Designing a nanobody against dephospho-CoA kinase

The target is dephospho-CoA kinase from Sebaldella, the enzyme that completes coenzyme A synthesis. The site is a largely helical surface with adjoining loops, which the binder, a nanobody, meets with its three CDR loops and part of its framework. All structures and binding outcomes here are computed predictions, and none comes from an assay.

Target sequence: MVLGITGGIATGKTAVSNILQEMGFDIIDMDIISREVIKLPEIIEMLTKEFGTDILNNGGIDRKKLRNAVFDSREKVDRLDSIMHPAIIKISKEKIKELKDMKKKLIVVVIPLLFEVNLEYLADKILLVAASREKQTERIIKRDNTNRTDAENIINSQMSLDEKRKKSDYIIENNGNLSELRRKVLEFLNNLNYTGENI

Starting nanobody: QVQLQESGGGLVQAGGSLRLSCAASGSILGYDTVGWYRQAPGKQRELLASINSFGEINYADSVKDRFTISRDNAKNTVYLQINSLKPEDTAVYYCNSFVETLIGFTIEYWGQGTQVTVSS

This is the structural model for those sequences.
């Protein structure tokens, strides 16, 4: 079974995936894949052809320089995404296939923007890691050393957690400490086994 | 290049209404998160309302009963209807277009602002 894990900004998806990894589950993380993809020679060549060599530092993509190359043109933003998205999806599907070929019972894929970019088809079941809006806001302010207005702007730009709750098969509410979250992850795994799904 | 232009501000009596417009070139506002902000002299810029690419709307508590955001994709324009205006609503009103790339770049475009002045 392919379990897709998603959430919203600062809901604690990484904390859930870390707990699952400590329990011995194989984790495919699309944020990690995104950072690996940008280091591939063919992707570096495509980005350099599109945006020029000024985006490079020591033969690799410099993230700040890349942002500066695209920020003034919505067309350039779209071209950046059109290069990155297919490559991220391709690598993600290859990793899923490798684990399926190894007969892994549960394959965990962390998909931060699962609903926003229509990636539901990658998973058999979807787990949402959610939090209250106040917890998200508090965590963003602390994490990014920012203010409430900026935190709210980022939260508002993503699909609401209420809409994601409606679209998800399972929900973990992460409003407490790590000990409470670990308990909820254990309860989720037990419920998955109790429902007769082969893990 | 992305250009945002606010219009519809002006002088209005307390209790009155205005309709602010944000028109864009070089961007399609229906695919972005569009926000309305205001900044009074000596105050920080305040988020009032937003509409995201999924059509979800958020309002600040201070204005949620008086202000209405809407989008007209055919005109590539976002509106802010501002009703029951009070002298404390006097500010420069800005629109903003917000986009996040798939690799996590946050990119914003701002208009020049339109003045709203509410007389008592």
């Amino acid at each position: 079974m392919v379990l897709g894990i998603t959430g919203g900004i600062a809901t604690g998806k990484t904390a859930v995936s870390n707990i699952l990894q400590e329990m011995g589950f194989d984790i495919i993380d699309m944020d990690i894949i995104s950072r690996e993809v940008i280091k591939l020679p063919e992707i570096i060549e495509m980005l350099t052809k599109e945006f020029g060599t000024d985006i490079l530092n020591n033969g690799g993509i410099d993230r700040k320089k890349l942002r500066n190359a695209v920020f003034d043109s919505r067309e350039k933003v779209d071209r950046l995404d059109s290069i990155m998205h297919p490559a991220i999806i391709k690598i993600s599907k290859e990793k899923i296939k490798e684990l399926k070929d190894m007969k892994k019972k549960l394959i965990v894929v962390v998909i931060p923007l699962l609903f926003e970019v229509n990636l539901e088809y990658l998973a058999d079941k979807i787990l949402l890691v959610a939090a209250s809006r106040e917890k998200q806001t508090e965590r963003i302010i602390k994490r990014d050393n920012t203010n409430r207005t900026d935190a709210e702007n980022i939260i508002n730009s993503q699909m609401s957690l209420d809409e994601k709750r409606k679209k998800s098969d399972y929900i973990i509410e992460n409003n407490g400490n790590l000990s409470e979250l670990r308990r909820k992850v254990l309860e989720f795994l037990n419920n998955l086994n109790y429902t007769g799904e082969n893990i | 290049q992305v250009q945002l232009q606010e219009s519809g501000g002006g002088l209005v009596q307390a209790g009155g209404s205005l309709r602010l417009s944000c028109a864009a070139s070089g961007s399609i506002l229906g695919y972005d998160t569009v926000g309305w902000y205001r900044q009074a002299p000596g105050k920080q810029r305040e988020l009032l309302a937003s509409i995201n690419s999924f059509g979800e709307i958020n309002y600040a508590d201070s204005v949620k009963d008086r202000f209405t955001i809407s989008r007209d994709n055919a005109k590539n324009t976002v509106y802010l209807q501002i009703n029951s205006l009070k002298p404390e609503d006097t500010a420069v009103y800005y629109c903003n277009s917000f986009v996040e790339t798939l690799i996590g770049f946050t990119i914003e475009y701002w208009g020049q602002g339109t003045q709203v002045t509410v007389s008592s």

Residues are numbered sequentially along each chain, not by an antibody scheme. Every mutation is in the binder, and each design is compared with its parent sequence, the best design so far.

1. What do V99Q and I103E do in CDR3, where Val99 rests on target Arg74 and Ile103 on target Leu80 and Met84? Predicted affinity decreases. Gln99 gains a hydrogen bond to Arg74, but Glu103 brings a negative charge against hydrophobic side chains and close to target Asp81, and binder Leu102 loses its contacts with Asp81. The misplaced charge probably outweighs the new bond.

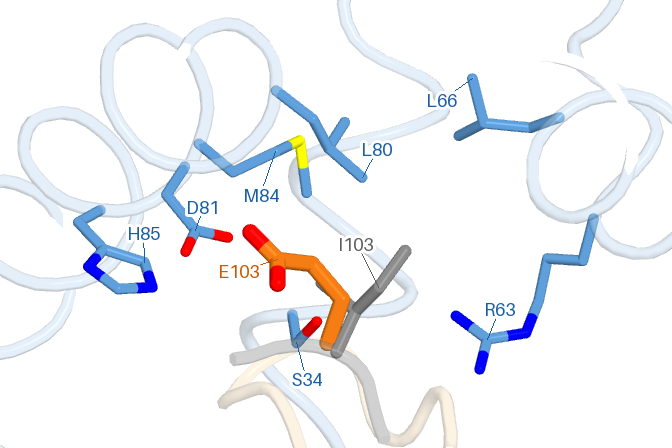
I103E, with the old side chain gray, the new one orange, and target residues including Leu80, Asp81 and Met84 blue. The close-ups each come from a single predicted structure, whose polar contacts are dashed; the description keeps to bonds found in a majority of the models.

2. Binder Tyr31 in CDR1 only grazes target Arg74, while Phe105 in CDR3 lies against target Arg63, Leu66, Arg67 and Leu80. How do Y31W and F105V fare? The modelled interface deteriorates sharply. Trp31 finds no steady contact, and Val105 reaches only Arg67. Valine seems too short for the space the ring fills, though tryptophan may share the blame.

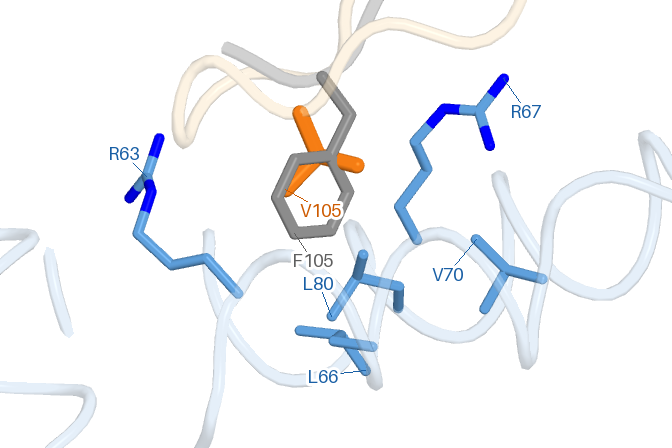
F105V among target Arg63, Leu66, Arg67 and Leu80.

3. What follows from F54P and F98M, when Phe54 in CDR2 covers target Glu116 and Met159, and Phe98 in CDR3 touches target Ser157? There is a decrease in predicted affinity. Met98 keeps Ser157 and adds target Asn153, but Pro54 hardly reaches Met159. The lost aromatic packing is a plausible cause.

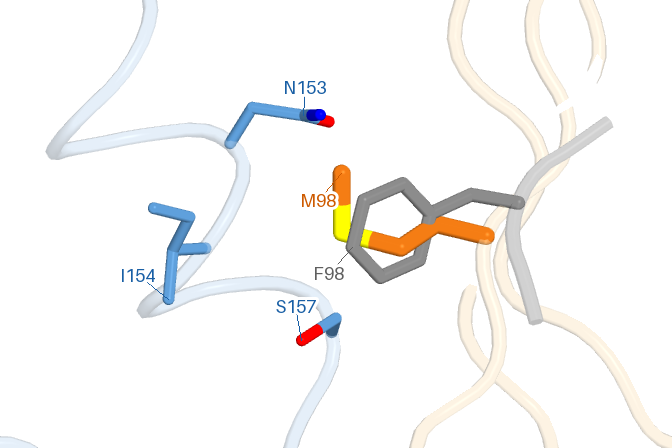
F98M beside target Asn153, Ile154 and Ser157.

4. Binder Val99 touches target Arg74, and binder Thr106 hydrogen-bonds through its backbone to target Arg67. What happens with V99Y and T106I? Predicted affinity increases, and this design becomes the parent sequence. Tyr99 spans target Arg74 and Val77 and hydrogen-bonds to Asp81, while Ile106 keeps the backbone bond. A ring with a polar tip appears to suit this mixed surface, although neither mutation is tested alone.

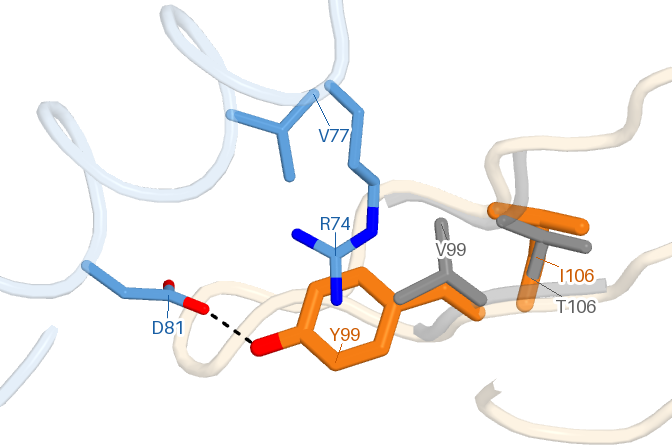
V99Y and T106I, with target Arg74, Val77 and Asp81.

5. How does the new parent take T33S and F105K, given that Thr33 in CDR1 touches target Ser157 and Phe105 sits among target Arg63, Leu66, Arg67 and Leu80? Predicted affinity decreases greatly. Ser33 keeps its contact, but Lys105 touches only Arg67, whose positive charge it shares. Hydrogen bonds from binder Asn58, Leu102 and Ile106 also disappear. Repulsion and lost packing at 105 are the likely causes.

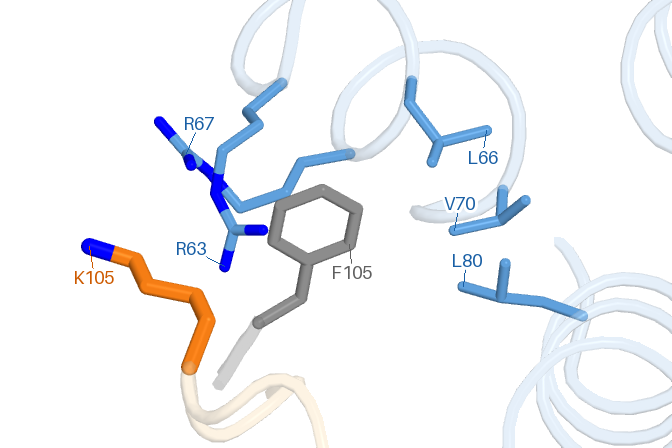
F105K near target Arg63, Leu66, Arg67 and Leu80.

6. What if the same threonine and phenylalanine, with the same contacts, undergo T33Y and F105R? The modelled interface deteriorates. Tyr33 spreads over target Asn153, Asn156 and Ser157, whereas Arg105 merely brushes target Arg67 and Ile154. The added CDR1 packing apparently cannot make up for replacing a ring with a cation beside the target's arginines.

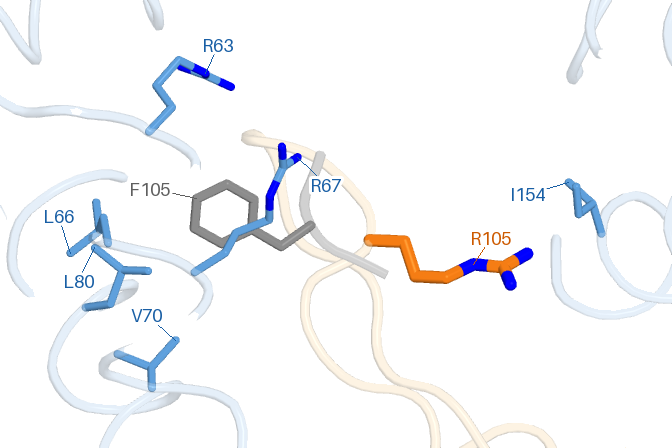
F105R with target Arg63, Arg67, Leu80 and Ile154.

7. Binder Thr101 lightly touches target Val77 and Asp81, and binder Ile103 leans on target Leu80 and Met84 while its backbone bonds to Arg63. What comes of T101I and I103L? Predicted affinity decreases steeply. Leu103 keeps the same partners and Ile101 makes only glancing contacts, but binder Leu102 loses its hold on Asp81, and binder Glu108 its bond to target Asn153. The loop may be sensitive to side-chain shape, though the contacts do not explain so large a loss.

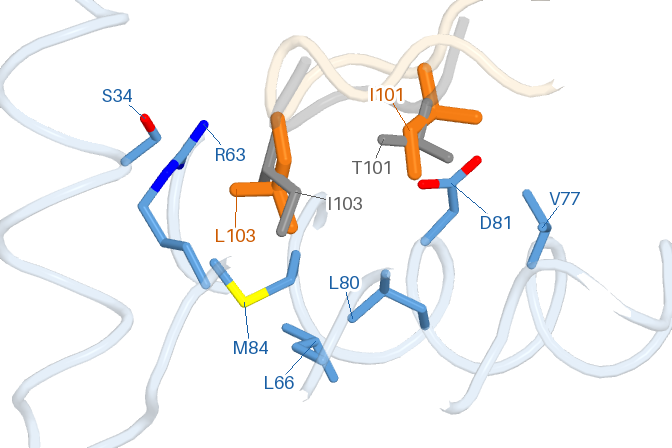
I103L and T101I around target Val77, Leu80, Asp81 and Met84.

8. With Thr33 still on target Ser157 and Phe105 between the target's arginines and leucines, what is the effect of T33F and F105Y? The modelled interface deteriorates. Tyr105 preserves the ring's packing and hydrogen-bonds to the backbone of target Arg63, and Phe33 adds target Asn153 and Asn156. Those asparagines, however, lose their bonds to binder Glu108 and Asn58. A ring at 33 may disturb this polar network, or the new hydroxyl may be costly to bury.

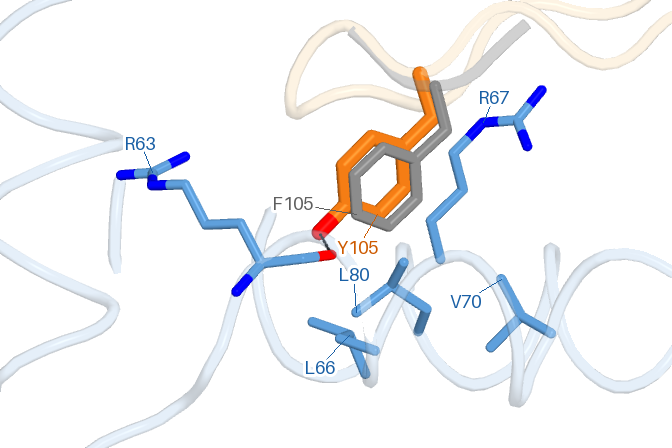
F105Y against target Arg63, Leu66, Arg67 and Leu80.

9. Asn52 in CDR2 hydrogen-bonds to the target backbone at Asn156 and Gln158, and binder Tyr99 to target Asp81. Where do N52I and Y99F lead? Predicted affinity decreases by a wide margin. The nanobody can no longer be placed reliably, so its new contacts are unknown. Both mutations remove hydrogen-bonding groups, which suggests that at least one of these groups matters greatly.

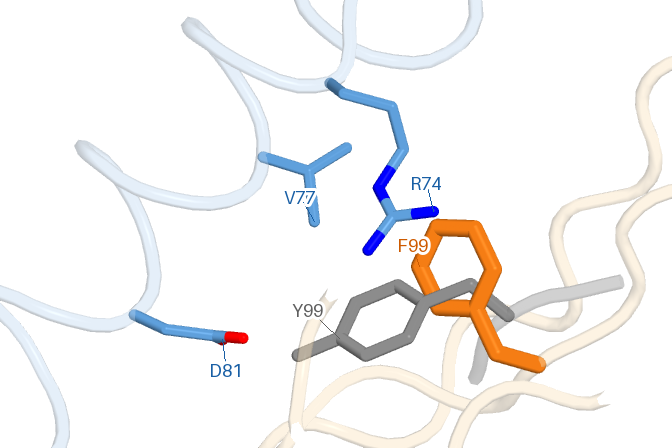
Y99F with target Arg74, Val77 and Asp81.

10. What results from I103W and I106W, where Ile103 meets target Leu80 and Met84, and the isoleucines' backbones bond to target Arg63 and Arg67 respectively? The modelled interface deteriorates. Trp106 keeps its backbone bond. Trp103 extends to target Ile88 and bonds to Asp81, but its backbone bond to Arg63 is gone, as is that of binder Leu102 to Asp81. The bulky ring may displace the loop.

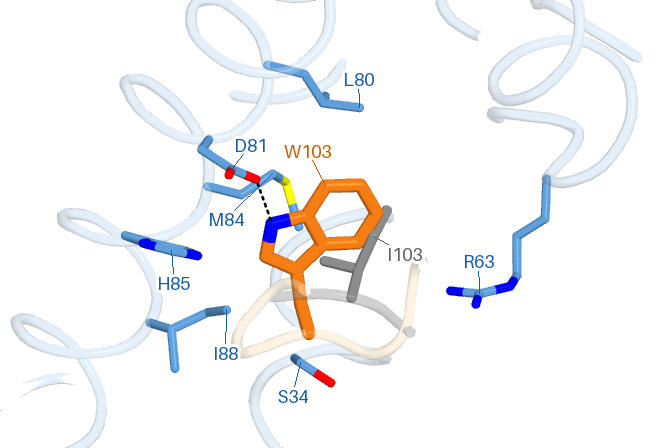
I103W among target Arg63, Leu80, Asp81, Met84 and Ile88.

11. Ser50 in CDR2 hydrogen-bonds to target Asn156, and Ile107 in CDR3 rests on target Phe71 and Val77. How do S50Q and I107W compare? Predicted affinity decreases. Gln50 adds a bond to target Asn153, and Trp107 adds packing with target Arg67 and Val70, while binder Glu108 loses its bond to Asn153. Crowding is possible, but the contacts offer no clear explanation.

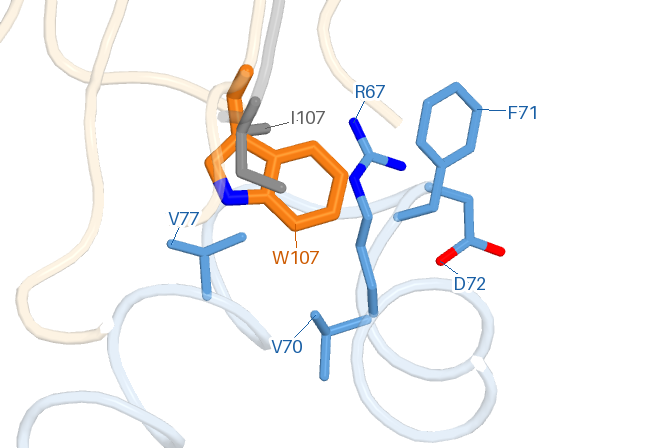
I107W beside target Arg67, Val70, Phe71 and Val77.

12. What do Y31K and T33S bring, when Tyr31 has no steady partner and Thr33 touches target Ser157? The modelled interface improves, and both mutations join the parent sequence. Lys31 forms a salt bridge with target Asp78, Ser33 stays on Ser157, and binder Val2 gains a backbone bond to target Asp72. The likeliest benefit is that an idle position now supplies a complementary charge. Ser33 being tolerated here also points to Lys105 as the trouble in design 5.

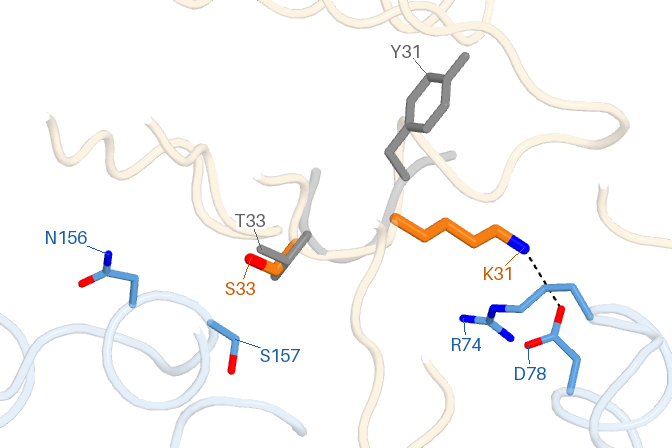
T33S and Y31K, with target Arg74, Asp78, Asn156 and Ser157.

13. Gly30 in CDR1 makes no lasting contact, and Glu56 in CDR2 hydrogen-bonds to the backbone and side chain of target Ser160. What is the result of G30S and E56Q? Predicted affinity is essentially unchanged, so the parent sequence stays. Ser30 also lacks a partner. Gln56 retains Ser160 and adds a hydrogen bond to target Glu163, with no evident net benefit in this pairing.

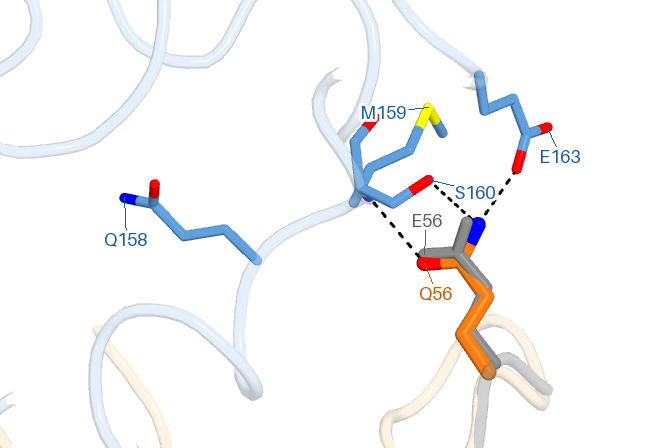
E56Q near target Gln158, Met159, Ser160 and Glu163.

14. What if E56Q, at the contact with target Ser160, is paired with F98L, where Phe98 now lies on target Ile154 and Ser157? Predicted affinity increases, and both mutations are carried forward. Gln56 again bonds to target Glu163, and Leu98 settles against target Asn153 and Ile154. Binder Asn58 and Glu100 gain bonds to target Arg133 and Gln158 respectively. Comparison with design 13 suggests that the smaller leucine makes the difference, perhaps by letting its neighbours seat better, though it may need Gln56.

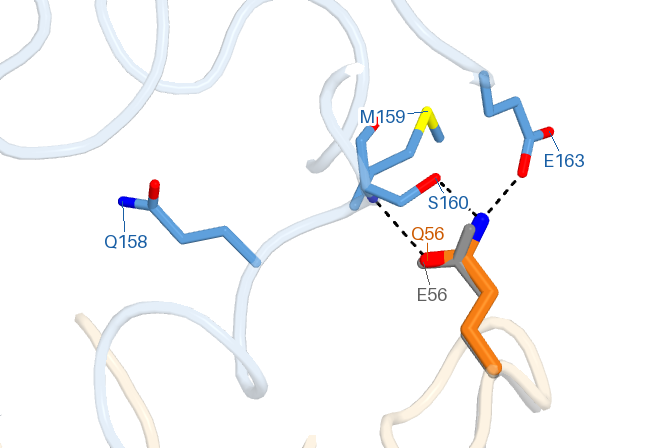
E56Q alongside target Ser160 and Glu163.

15. Binder Tyr99 engages target Arg74, Val77 and Asp81, and binder Phe105 engages target Arg63, Leu66, Arg67 and Leu80. How does a design with Y99V and F105P do? Its modelled interface deteriorates. Val99 keeps only Arg74. Pro105 keeps only Arg67, gaining a backbone bond to it as binder Ile106 loses one. Smaller side chains probably leave too much of this helical surface uncovered.

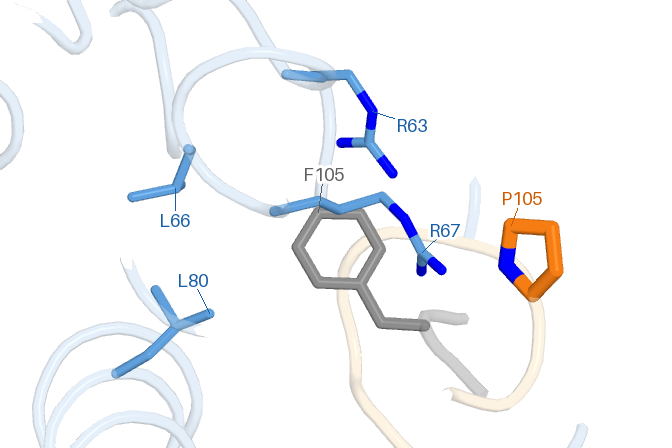
F105P with target Arg63, Leu66, Arg67 and Leu80.

16. What happens with S27L and I106N, given that Ser27 in CDR1 touches target Arg74 and the Ile106 backbone bonds to target Arg67? Predicted affinity holds about level, and the parent sequence is retained. Leu27 and Asn106 preserve those contacts. Threonine, isoleucine, tryptophan and asparagine can all make the bond at 106, so the side chain there seems secondary.

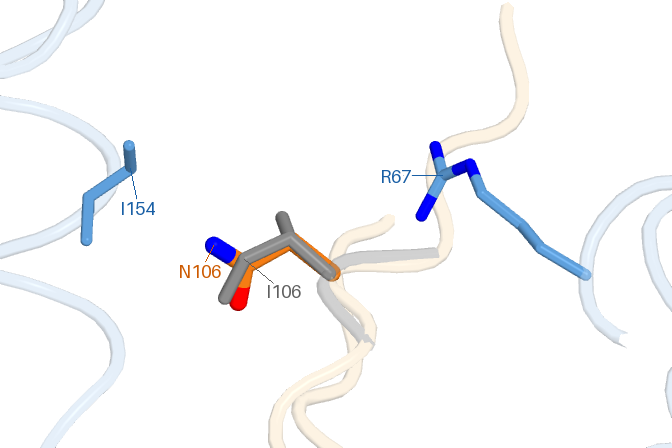
I106N beside target Arg67 and Ile154.

17. Asn58 in CDR2 hydrogen-bonds to target Arg133 and Asn156, and binder Leu98 lies against target Asn153 and Ile154. What do N58D and L98N yield? The result is a decrease in predicted affinity. Asp58 forms a salt bridge with Arg133 but gives up the bond to Asn156, while Asn98 trades its packing for a bond to target Ser157. The new polar contacts may not repay the lost packing and the cost of shedding water.

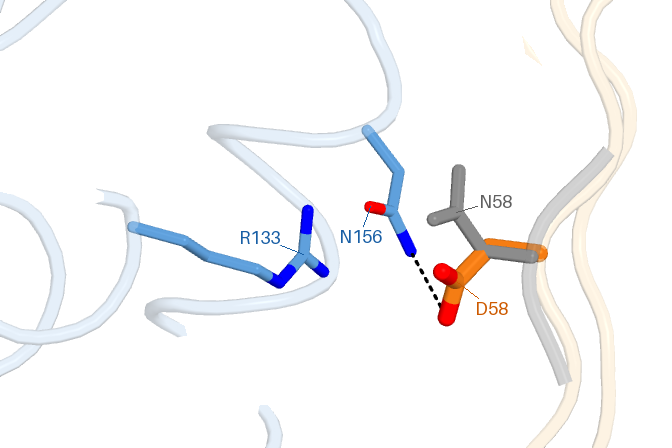
N58D with target Arg133 and Asn156.

The best design overall is design 14, which carries Y31K, T33S, E56Q, F98L, V99Y and T106I. Its predicted affinity is far higher than that of the starting nanobody, and its interface is modelled with confidence.

Final sequence: QVQLQESGGGLVQAGGSLRLSCAASGSILGKDSVGWYRQAPGKQRELLASINSFGQINYADSVKDRFTISRDNAKNTVYLQINSLKPEDTAVYYCNSLYETLIGFIIEYWGQGTQVTVSS

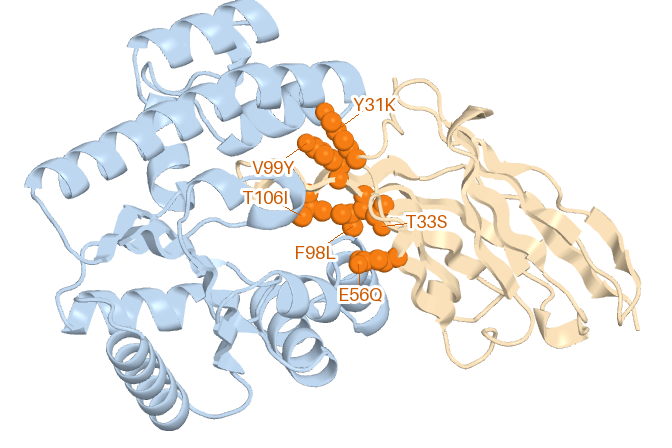
The whole final complex, with the target pale blue, the binder pale orange, and side chains that differ from the start as orange spheres.

The predictions favor a binder whose CDR3 covers the target's helical surface from Arg63 to His85 with well-fitted, mostly hydrophobic side chains. That means phenylalanine at 105, isoleucines at 103 and 107, and a tyrosine at 99 that both packs and bonds to target Asp81. Binder position 106 appears to contribute mainly through its backbone. In CDR1, Lys31 and Asp32 match the charges of target Asp78 and Arg74.

Along the target's stretch from Asn153 to Glu163, the predictions favor neutral hydrogen-bonding residues at binder positions 50, 52, 56 and 58, supported by a small residue at 33, a ring at 54 and leucine at 98. Because the mutations come in pairs, these individual preferences remain inferences. The changes to avoid are a positive charge or a small side chain at 105, an acid or a different shape at 103, added bulk at 33, and the joint removal of the hydrogen-bonding groups at 52 and 99.